The target is Immunity protein 50 from Cyclobacteriaceae.

Target sequence: MNVSQEILNGLYGSEIQSIDFDFSRNSITFDLRISEAGKSRSFKLVFNEVLRYKVNKDRADEKWEFISVAEIFHLPELGAEYSIEESEKANYNYLFDGDGFEIFIMAGSLNLQES

Starting minibinder sequence: MSLKTRKILNRAFKKAVIRSVREGVDIEEAVFEEFREGLREGGIPIPDEVIREMARAHIRENPHAFYSFAEQAQ

Structure prediction before any mutation:
């Protein structure tokens, strides 16, 4: 599935079940769960052809009861009203923001699959 | 709005929903309070009247996130 910024915006509030960094396949997979009306749906958000990434951890002293998606950006689609370091825009095309951490990713493609 | 501000508001919203569900606090008041606290901590000066409108807008625009956080809080 081709993943637009609008689709990424719809993941806000999803619970992050796991994050898998697969170095043999050069992929990063986020297992996400969306709960609504007593039903849950599971998704895999898969970054493929990952050339580089970095993880910044913040609020490291907080205990996490559950970890959620805050926001996911395709950085080339950010409007001028958003500010981000020029070096980060040069080296990464995605920003995944979650509870107490953020991951910048340079990936060749991104897929979202219902599991 | 800057990414810093968006990050503050998204995290504050989660905290507010959890408080509302667990403590019975009115959701608009909880979101307003958490937004105000987060913006103050982040050094972003926004008047209270504007923060309250931002809180109302965030609740209105993010029903799926609200329900997801609320279910996770239970």
């Amino acid at each position: 599935m081709n993943v637009s910024q609008e689709i990424l915006n719809g993941l806000y509030g999803s619970e992050i079940q796991s994050i898998d960094f697969d170095f043999s396949r050069n992929s990063i997979t986020f297992d996400l769960r969306i709960s609504e009306a007593g039903k849950s749906r599971s998704f895999k958000l898969v970054f493929n052809e990952v050339l580089r990434y970095k993880v910044n951890k913040d609020r490291a002293d907080e205990k996490w009861e559950f970890i959620s998606v805050a926001e996911i950006f395709h950085l080339p689609e950010l409007g001028a009203e958003y500010s981000i370091e020029e070096s980060e825009k040069a080296n990464y095309n995605y920003l995944f923001d979650g509870d107490g951490f953020e991951i910048f990713i340079m990936a060749g493609s991104l897929n979202l699959q219902e599991s | 709005m800057s990414l810093k501000t968006r990050k503050i508001l998204n995290r504050a919203f989660k905290k507010a929903v959890i408080r509302s569900v667990r403590e019975g606090v009115d959701i608009e008041e909880a979101v307003f309070e958490e937004f105000r606290e987060g913006l103050r901590e982040g050094g972003i000066p926004i008047p209270d009247e504007v923060i309250r409108e931002m809180a109302r807008a965030h609740i209105r625009e993010n029903p799926h996130a609200f329900y997801s956080f609320a279910e996770q809080a239970q």

All structures and binding changes described here are computed predictions, not measurements.

## Variant 1: Position 64

The modeled complex suggests that mutating binder His64 to Lys tightens binding relative to the starting design. In helix 4, the histidine hydrogen-bonds to target Glu36, whereas the lysine lies against both Glu36 and Ile34. A longer, positive side chain plausibly suits this pairing of acidic and hydrophobic residues. Lys64 is carried forward.

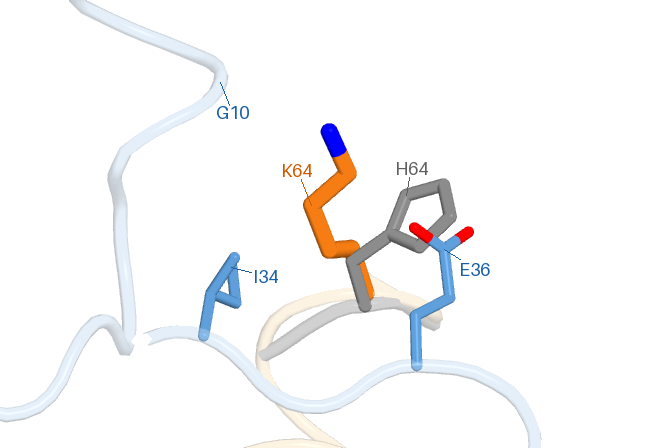
His64 to Lys, with the old side chain in gray, the new one in orange, and target Gly10, Ile34 and Glu36 in blue. Dashes in these pictures mark polar contacts in a single prediction; a bond that most other predictions lack is treated as absent in the text.

## Variant 2: Position 11

If binder Arg11 is changed to Lys, the prediction is essentially no change in binding. This helix 1 position keeps its salt bridge to target Glu62 and its contact with Trp64. It loses a bridge to target Asp58 but also escapes the like charge of Arg59, effects that may cancel. Arg11 stays.

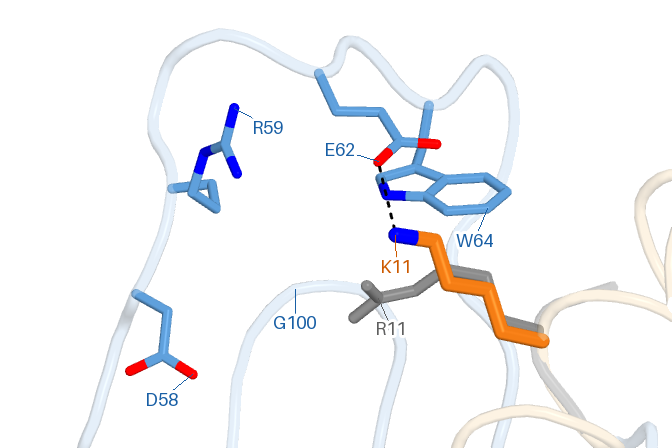
Arg11 to Lys, beside target Asp58, Arg59, Glu62 and Trp64.

## Variant 3: Position 14

With binder Lys14 changed to Ile, predicted recognition of the target is far poorer. From helix 1, the lysine forms a salt bridge with target Asp99 and hydrogen bonds to target Ser68 and the Phe66 backbone. Isoleucine still touches target Trp64 and Asp99 but cannot make these polar bonds, which probably explains the loss. Lys14 is retained.

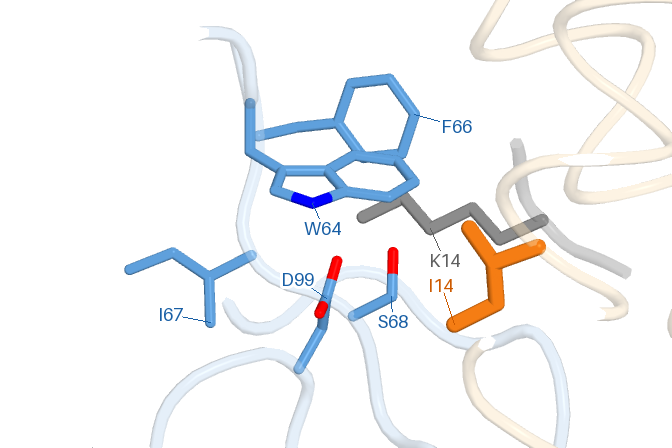
Lys14 to Ile, among target Trp64, Phe66, Ser68 and Asp99.

## Variant 4: Positions 64 and 65

A binder combining Lys64 to Met with Ala65 to Glu is expected to bind far more weakly than the best design so far. Methionine stays against target Glu36 but lacks a complementary charge and loses target Ile34. The glutamate, like the alanine, rests on target Tyr12, while binder Phe13 loses that contact. Making helix 4 more negative near an acidic residue may be costly, but neither mutation is tested alone. Both are discarded.

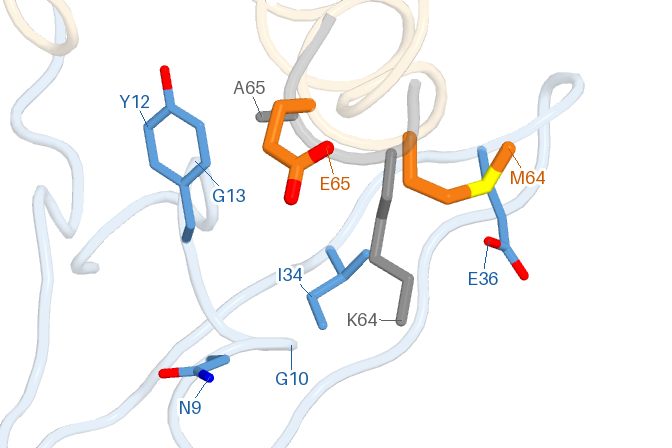
Lys64 to Met and Ala65 to Glu, near target Tyr12, Ile34 and Glu36.

## Variant 5: Position 1

For predicted binding, changing binder Met1 to Lys is neutral. Either residue only grazes target Glu81 and Tyr82, so this terminal side chain probably contributes little. Met1 stays.

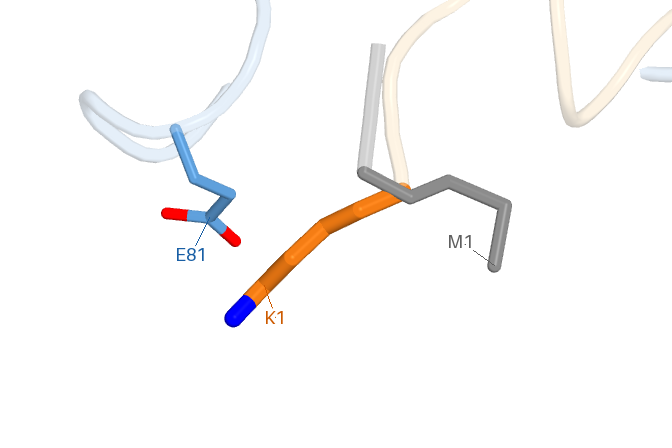
Met1 to Lys, near target Glu81.

## Variant 6: Positions 11 and 14

In computed binding, the variant with binder Arg11 to Leu and Lys14 to Met is greatly impaired. Both new side chains touch target Asp99, but the salt bridges to target Asp58, Glu62 and Asp99 disappear, as do the lysine's hydrogen bonds. Hydrophobic contact seems a poor substitute for charge pairing on this acidic patch, although each mutation's share is unknown. Neither is kept.

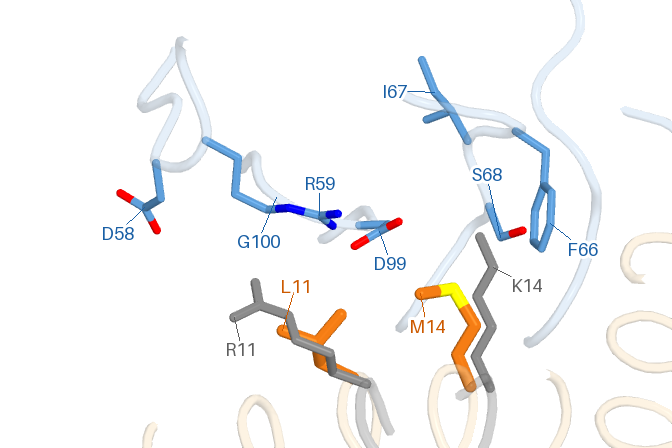
Arg11 to Leu and Lys14 to Met, with target Asp58, Arg59, Phe66, Ser68 and Asp99.

## Variant 7: Positions 65 and 72

The modeled complex suggests that binder Ala65 to Leu with Gln72 to Arg loosens binding greatly. Arginine gains a salt bridge to target Glu15, but approaches the positive Arg33 and gives up a hydrogen bond to the Gly13 backbone. Leucine contacts target Tyr12 and Gly13, while binder Phe13 and Phe69 both lose their hold on that tyrosine. Crowding, repulsion or both could be responsible, and the pair is dropped.

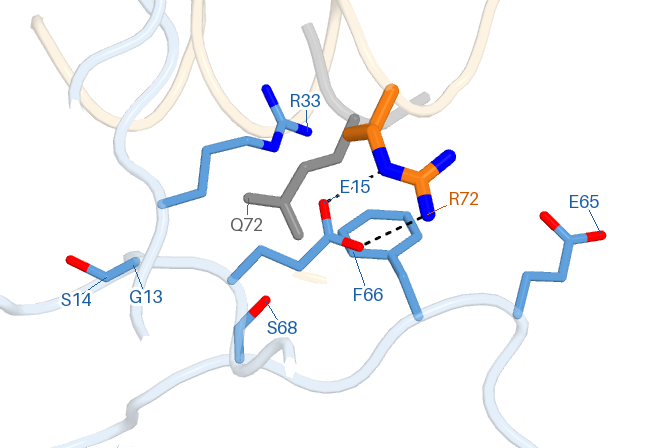
Gln72 to Arg, with target Gly13, Glu15, Arg33 and Phe66.

## Variant 8: Positions 3 and 31

If Leu3 to Lys and Val31 to Ala are introduced into the binder, predicted binding improves. Leu3, in helix 1, lies against target Phe73, Tyr82 and Ile84. Lysine keeps only Ile84 of these but adds a salt bridge to target Glu102, and binder Lys7 gains one to target Asp97. Position 31, in helix 2, has no consistent target contact with either residue. The charge pairs are a plausible cause, though an indirect effect of Ala31 cannot be excluded. Both mutations are carried forward.

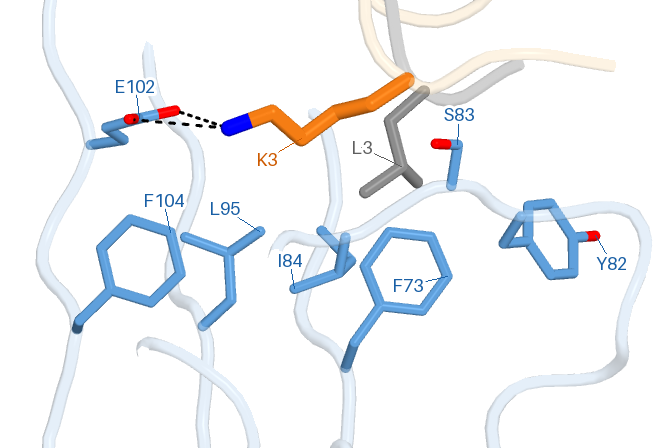
Leu3 to Lys, with target Phe73, Tyr82, Ile84 and Glu102.

## Variant 9: Position 3

With binder Lys3 changed to Met, predicted recognition is about the same. Methionine exchanges the contacts with target Glu102 and Ile84 for packing against target Phe73 and Tyr82. Here hydrophobic contact apparently can make up for a salt bridge. Lys3 remains.

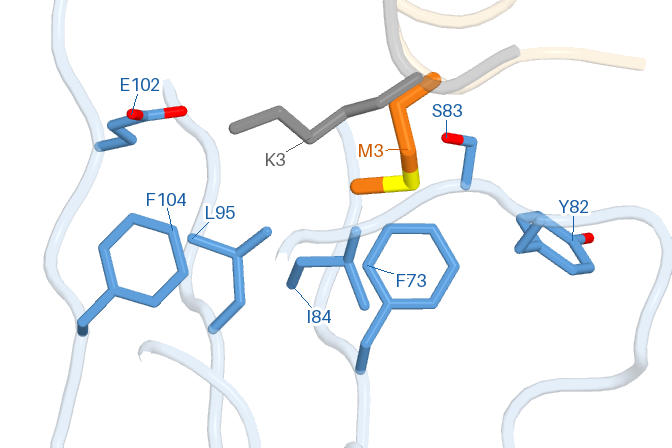
Lys3 to Met, with target Phe73, Tyr82, Ile84 and Glu102.

## Variant 10: Position 72

The binder with Gln72 changed to Tyr is expected to bind more weakly than the best design so far. Tyrosine keeps contact with target Phe66 and hydrogen-bonds to target Glu65, but leaves Glu15 and the Gly13 backbone. Binder Arg11 and Lys14 also lose contact with target Trp64, suggesting that the bulky ring disturbs the wider fit. The mutation is not kept.

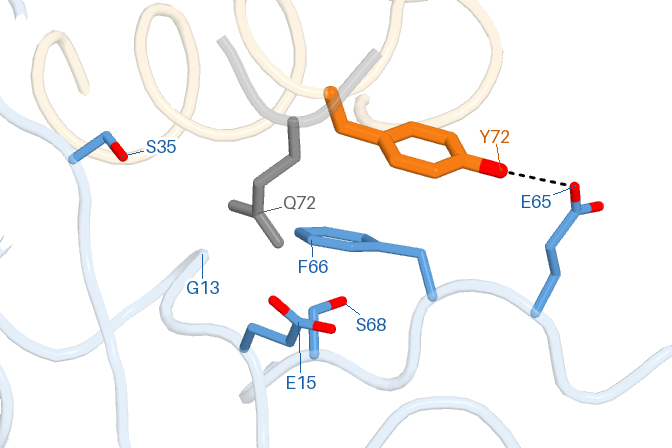
Gln72 to Tyr, near target Gly13, Glu15, Glu65 and Phe66.

## Variant 11: Position 14

For predicted binding, changing binder Lys14 to Tyr is highly detrimental. Of the lysine's contacts, only packing against target Phe66 survives. Binder Arg11 takes over the salt bridge to target Asp99 but loses its own to Glu62. As with isoleucine, the likely problem is the missing amino group and its polar bonds. Lys14 stays.

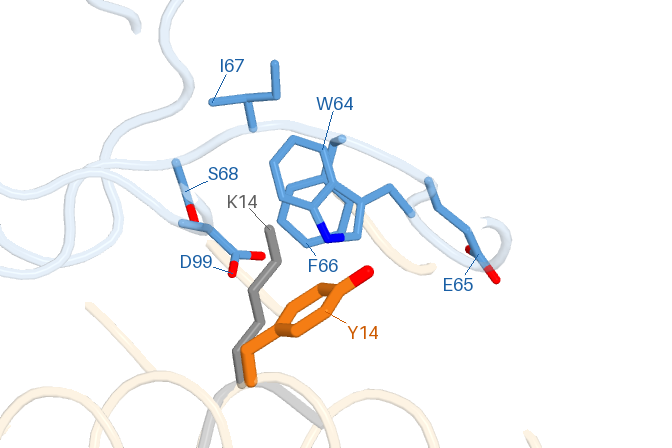
Lys14 to Tyr, among target Trp64, Phe66, Ser68 and Asp99.

## Variant 12: Positions 6 and 11

In computed binding, the variant with binder Arg6 to Lys and Arg11 to Asp is severely impaired. Lys6 preserves the salt bridge to target Glu71 but loses the contact with Phe73 and the hydrogen bond to Tyr82. Asp11 forfeits the bridge to target Glu62 and puts a negative charge near target Asp99. Repulsion is a reasonable suspect, but the two effects are not separated. Both arginines are retained.

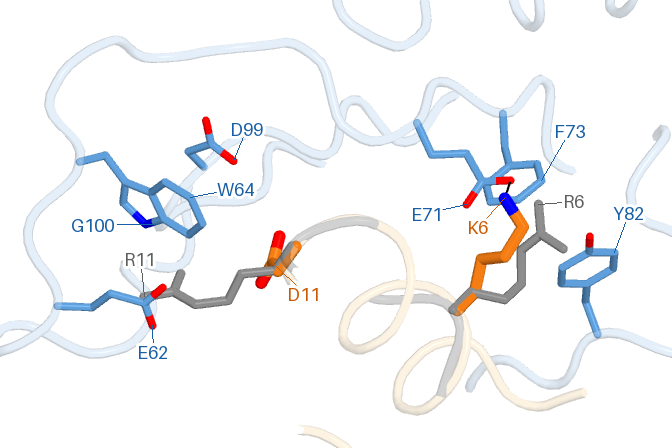
Arg6 to Lys and Arg11 to Asp, with target Glu62, Glu71, Phe73, Tyr82 and Asp99.

## Variant 13: Positions 69 and 72

The modeled complex suggests that binder Phe69 to Met with Gln72 to Asn tightens binding. Position 69 keeps target Gly13 and trades Tyr12 for Phe66. Asparagine still lies against target Glu15 and Phe66, without the hydrogen bond to Gly13. Nearby, binder Ser68 gains a hydrogen bond to the target Ser35 backbone, and binder Ala73 reaches target Phe66. Together, the smaller side chains may let helix 4 settle more favorably. Both are carried forward.

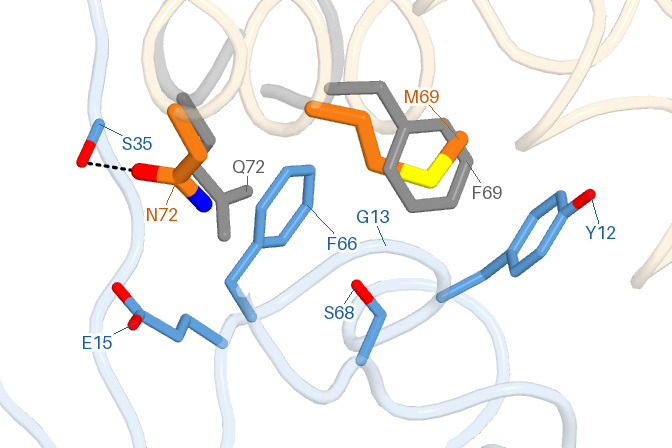
Phe69 to Met and Gln72 to Asn, with target Tyr12, Gly13, Glu15, Ser35 and Phe66.

## Variant 14: Position 68

If binder Ser68 is changed to Arg, the prediction is improved binding. Serine's hydrogen bond to the target Ser35 backbone gives way to bonds with the backbone of target Gly10 and Tyr12. Arginine also lies along target Gly13, Ile34 and Ser35 and forms a salt bridge with Glu36, while binder Tyr67 joins the interface. Its reach, charge and hydrogen-bond donors appear to suit this site. Arg68 is carried forward.

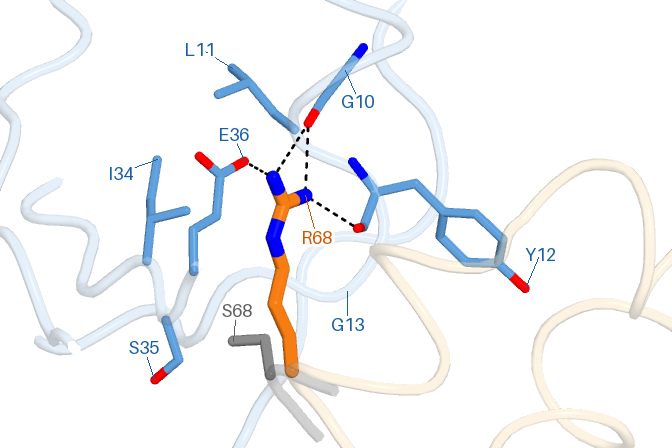
Ser68 to Arg, with target Gly10, Tyr12, Gly13, Ile34, Ser35 and Glu36.

## Variant 15: Positions 3 and 72

With binder Lys3 returned to Leu and Asn72 to Gln, predicted recognition is poorer. Leucine regains target Phe73 and Tyr82 but loses the Glu102 salt bridge, and binder Lys7 loses its bridges to target Asp58 and Asp97. In the best design so far, Asn72 hydrogen-bonds to target Arg33; glutamine bonds instead to target Ser68 and the Gly13 backbone. The lost charge pairs may outweigh these gains, though neither reversion is isolated. Neither is kept.

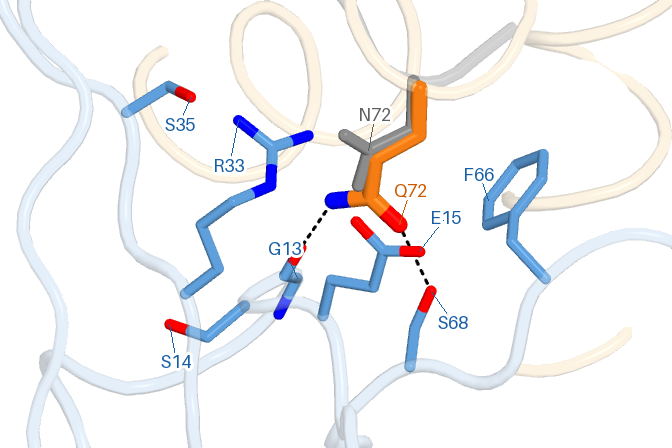
Asn72 to Gln, with target Gly13, Glu15, Arg33, Phe66 and Ser68.

## Variant 16: Positions 68 and 72

A binder combining Arg68 to Asn with Asn72 to Gln is expected to bind far more weakly than the best design so far. Asn68 preserves the hydrogen bonds to the backbone of target Gly10 and Tyr12 but loses Ser35 and the Glu36 salt bridge. Binder Tyr67 also stops packing against those last two residues. Gln72 hydrogen-bonds to target Glu15 and Ser35 in place of Arg33, apparently without compensating. The pair is discarded.

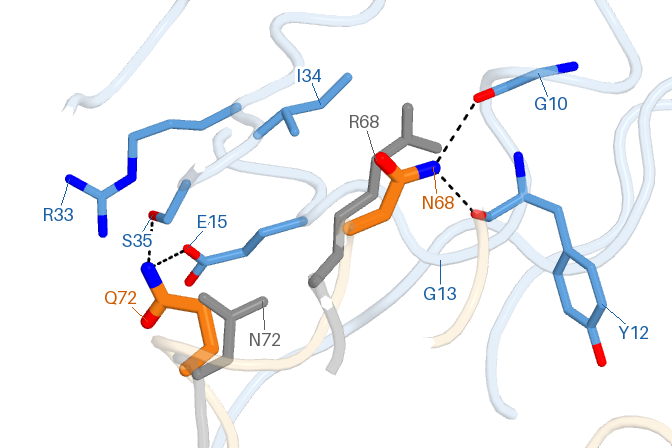
Arg68 to Asn and Asn72 to Gln, with target Gly10, Tyr12, Glu15, Arg33 and Ser35.

## Variant 17: Position 68

For predicted binding, binder Arg68 to Asn alone is detrimental. The backbone hydrogen bonds again survive, so arginine's advantage probably lies in its salt bridge to target Glu36 and its packing against Ile34 and Ser35. The loss is smaller than in variant 16, suggesting that Asn72 to Gln adds a cost there, one the contacts do not clearly explain. Arg68 stays.

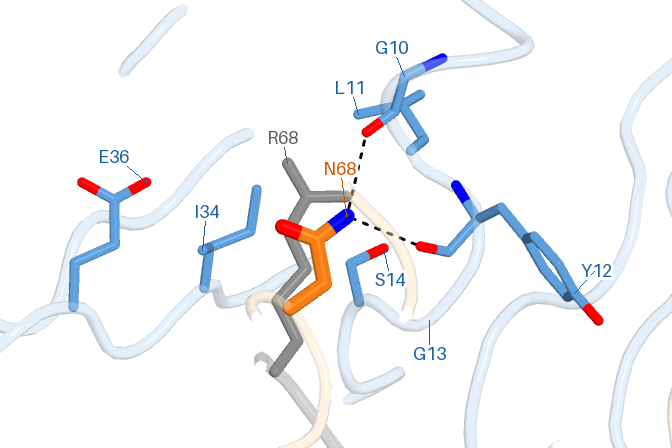
Arg68 to Asn, with target Gly10, Tyr12, Gly13, Ile34 and Glu36.

## The resulting design

The best design overall is variant 14, which is predicted to bind far better than the starting design, with a confidently modeled interface. It carries Leu3 to Lys, Val31 to Ala, His64 to Lys, Ser68 to Arg, Phe69 to Met and Gln72 to Asn.

Final sequence: MSKKTRKILNRAFKKAVIRSVREGVDIEEAAFEEFREGLREGGIPIPDEVIREMARAHIRENPKAFYRMAENAQ

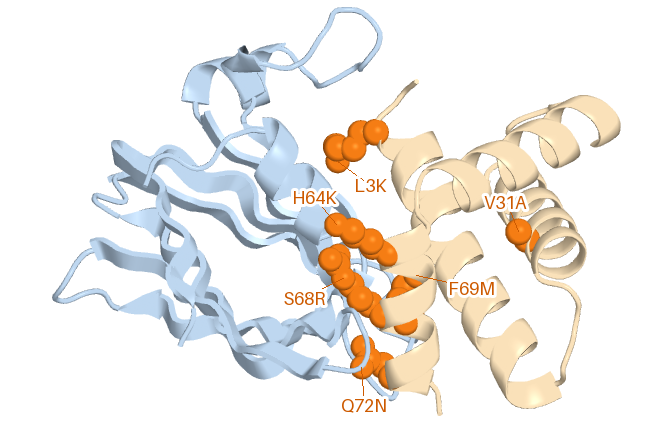
The final complex, with the target in pale blue, the binder in pale orange and the side chains that differ from the start as orange spheres.

## What the target favors

The predictions favor positive side chains along binder helix 1, facing the target's acidic residues. Lys14, bonded to target Asp99, Ser68 and the Phe66 backbone, is the clearest case. Position 11 accepts Arg or Lys, position 3 accepts Lys or Met, and Arg6 and Lys7 supply further salt bridges.

In helix 4, the predictions favor long, positive Lys64 and Arg68 beside target Glu36, and Met69 paired with Asn72 against target Phe66. Binder Asn10, Phe13, His58 and the small Ala65 surround target Tyr12, though none is tested alone.

The predictions argue against hydrophobic or aromatic residues at binder position 14, short side chains at 68 and Tyr at 72. On the less certain evidence of paired mutations, they also disfavor removing or reversing the charge at 11, enlarging Ala65 and placing Arg at 72.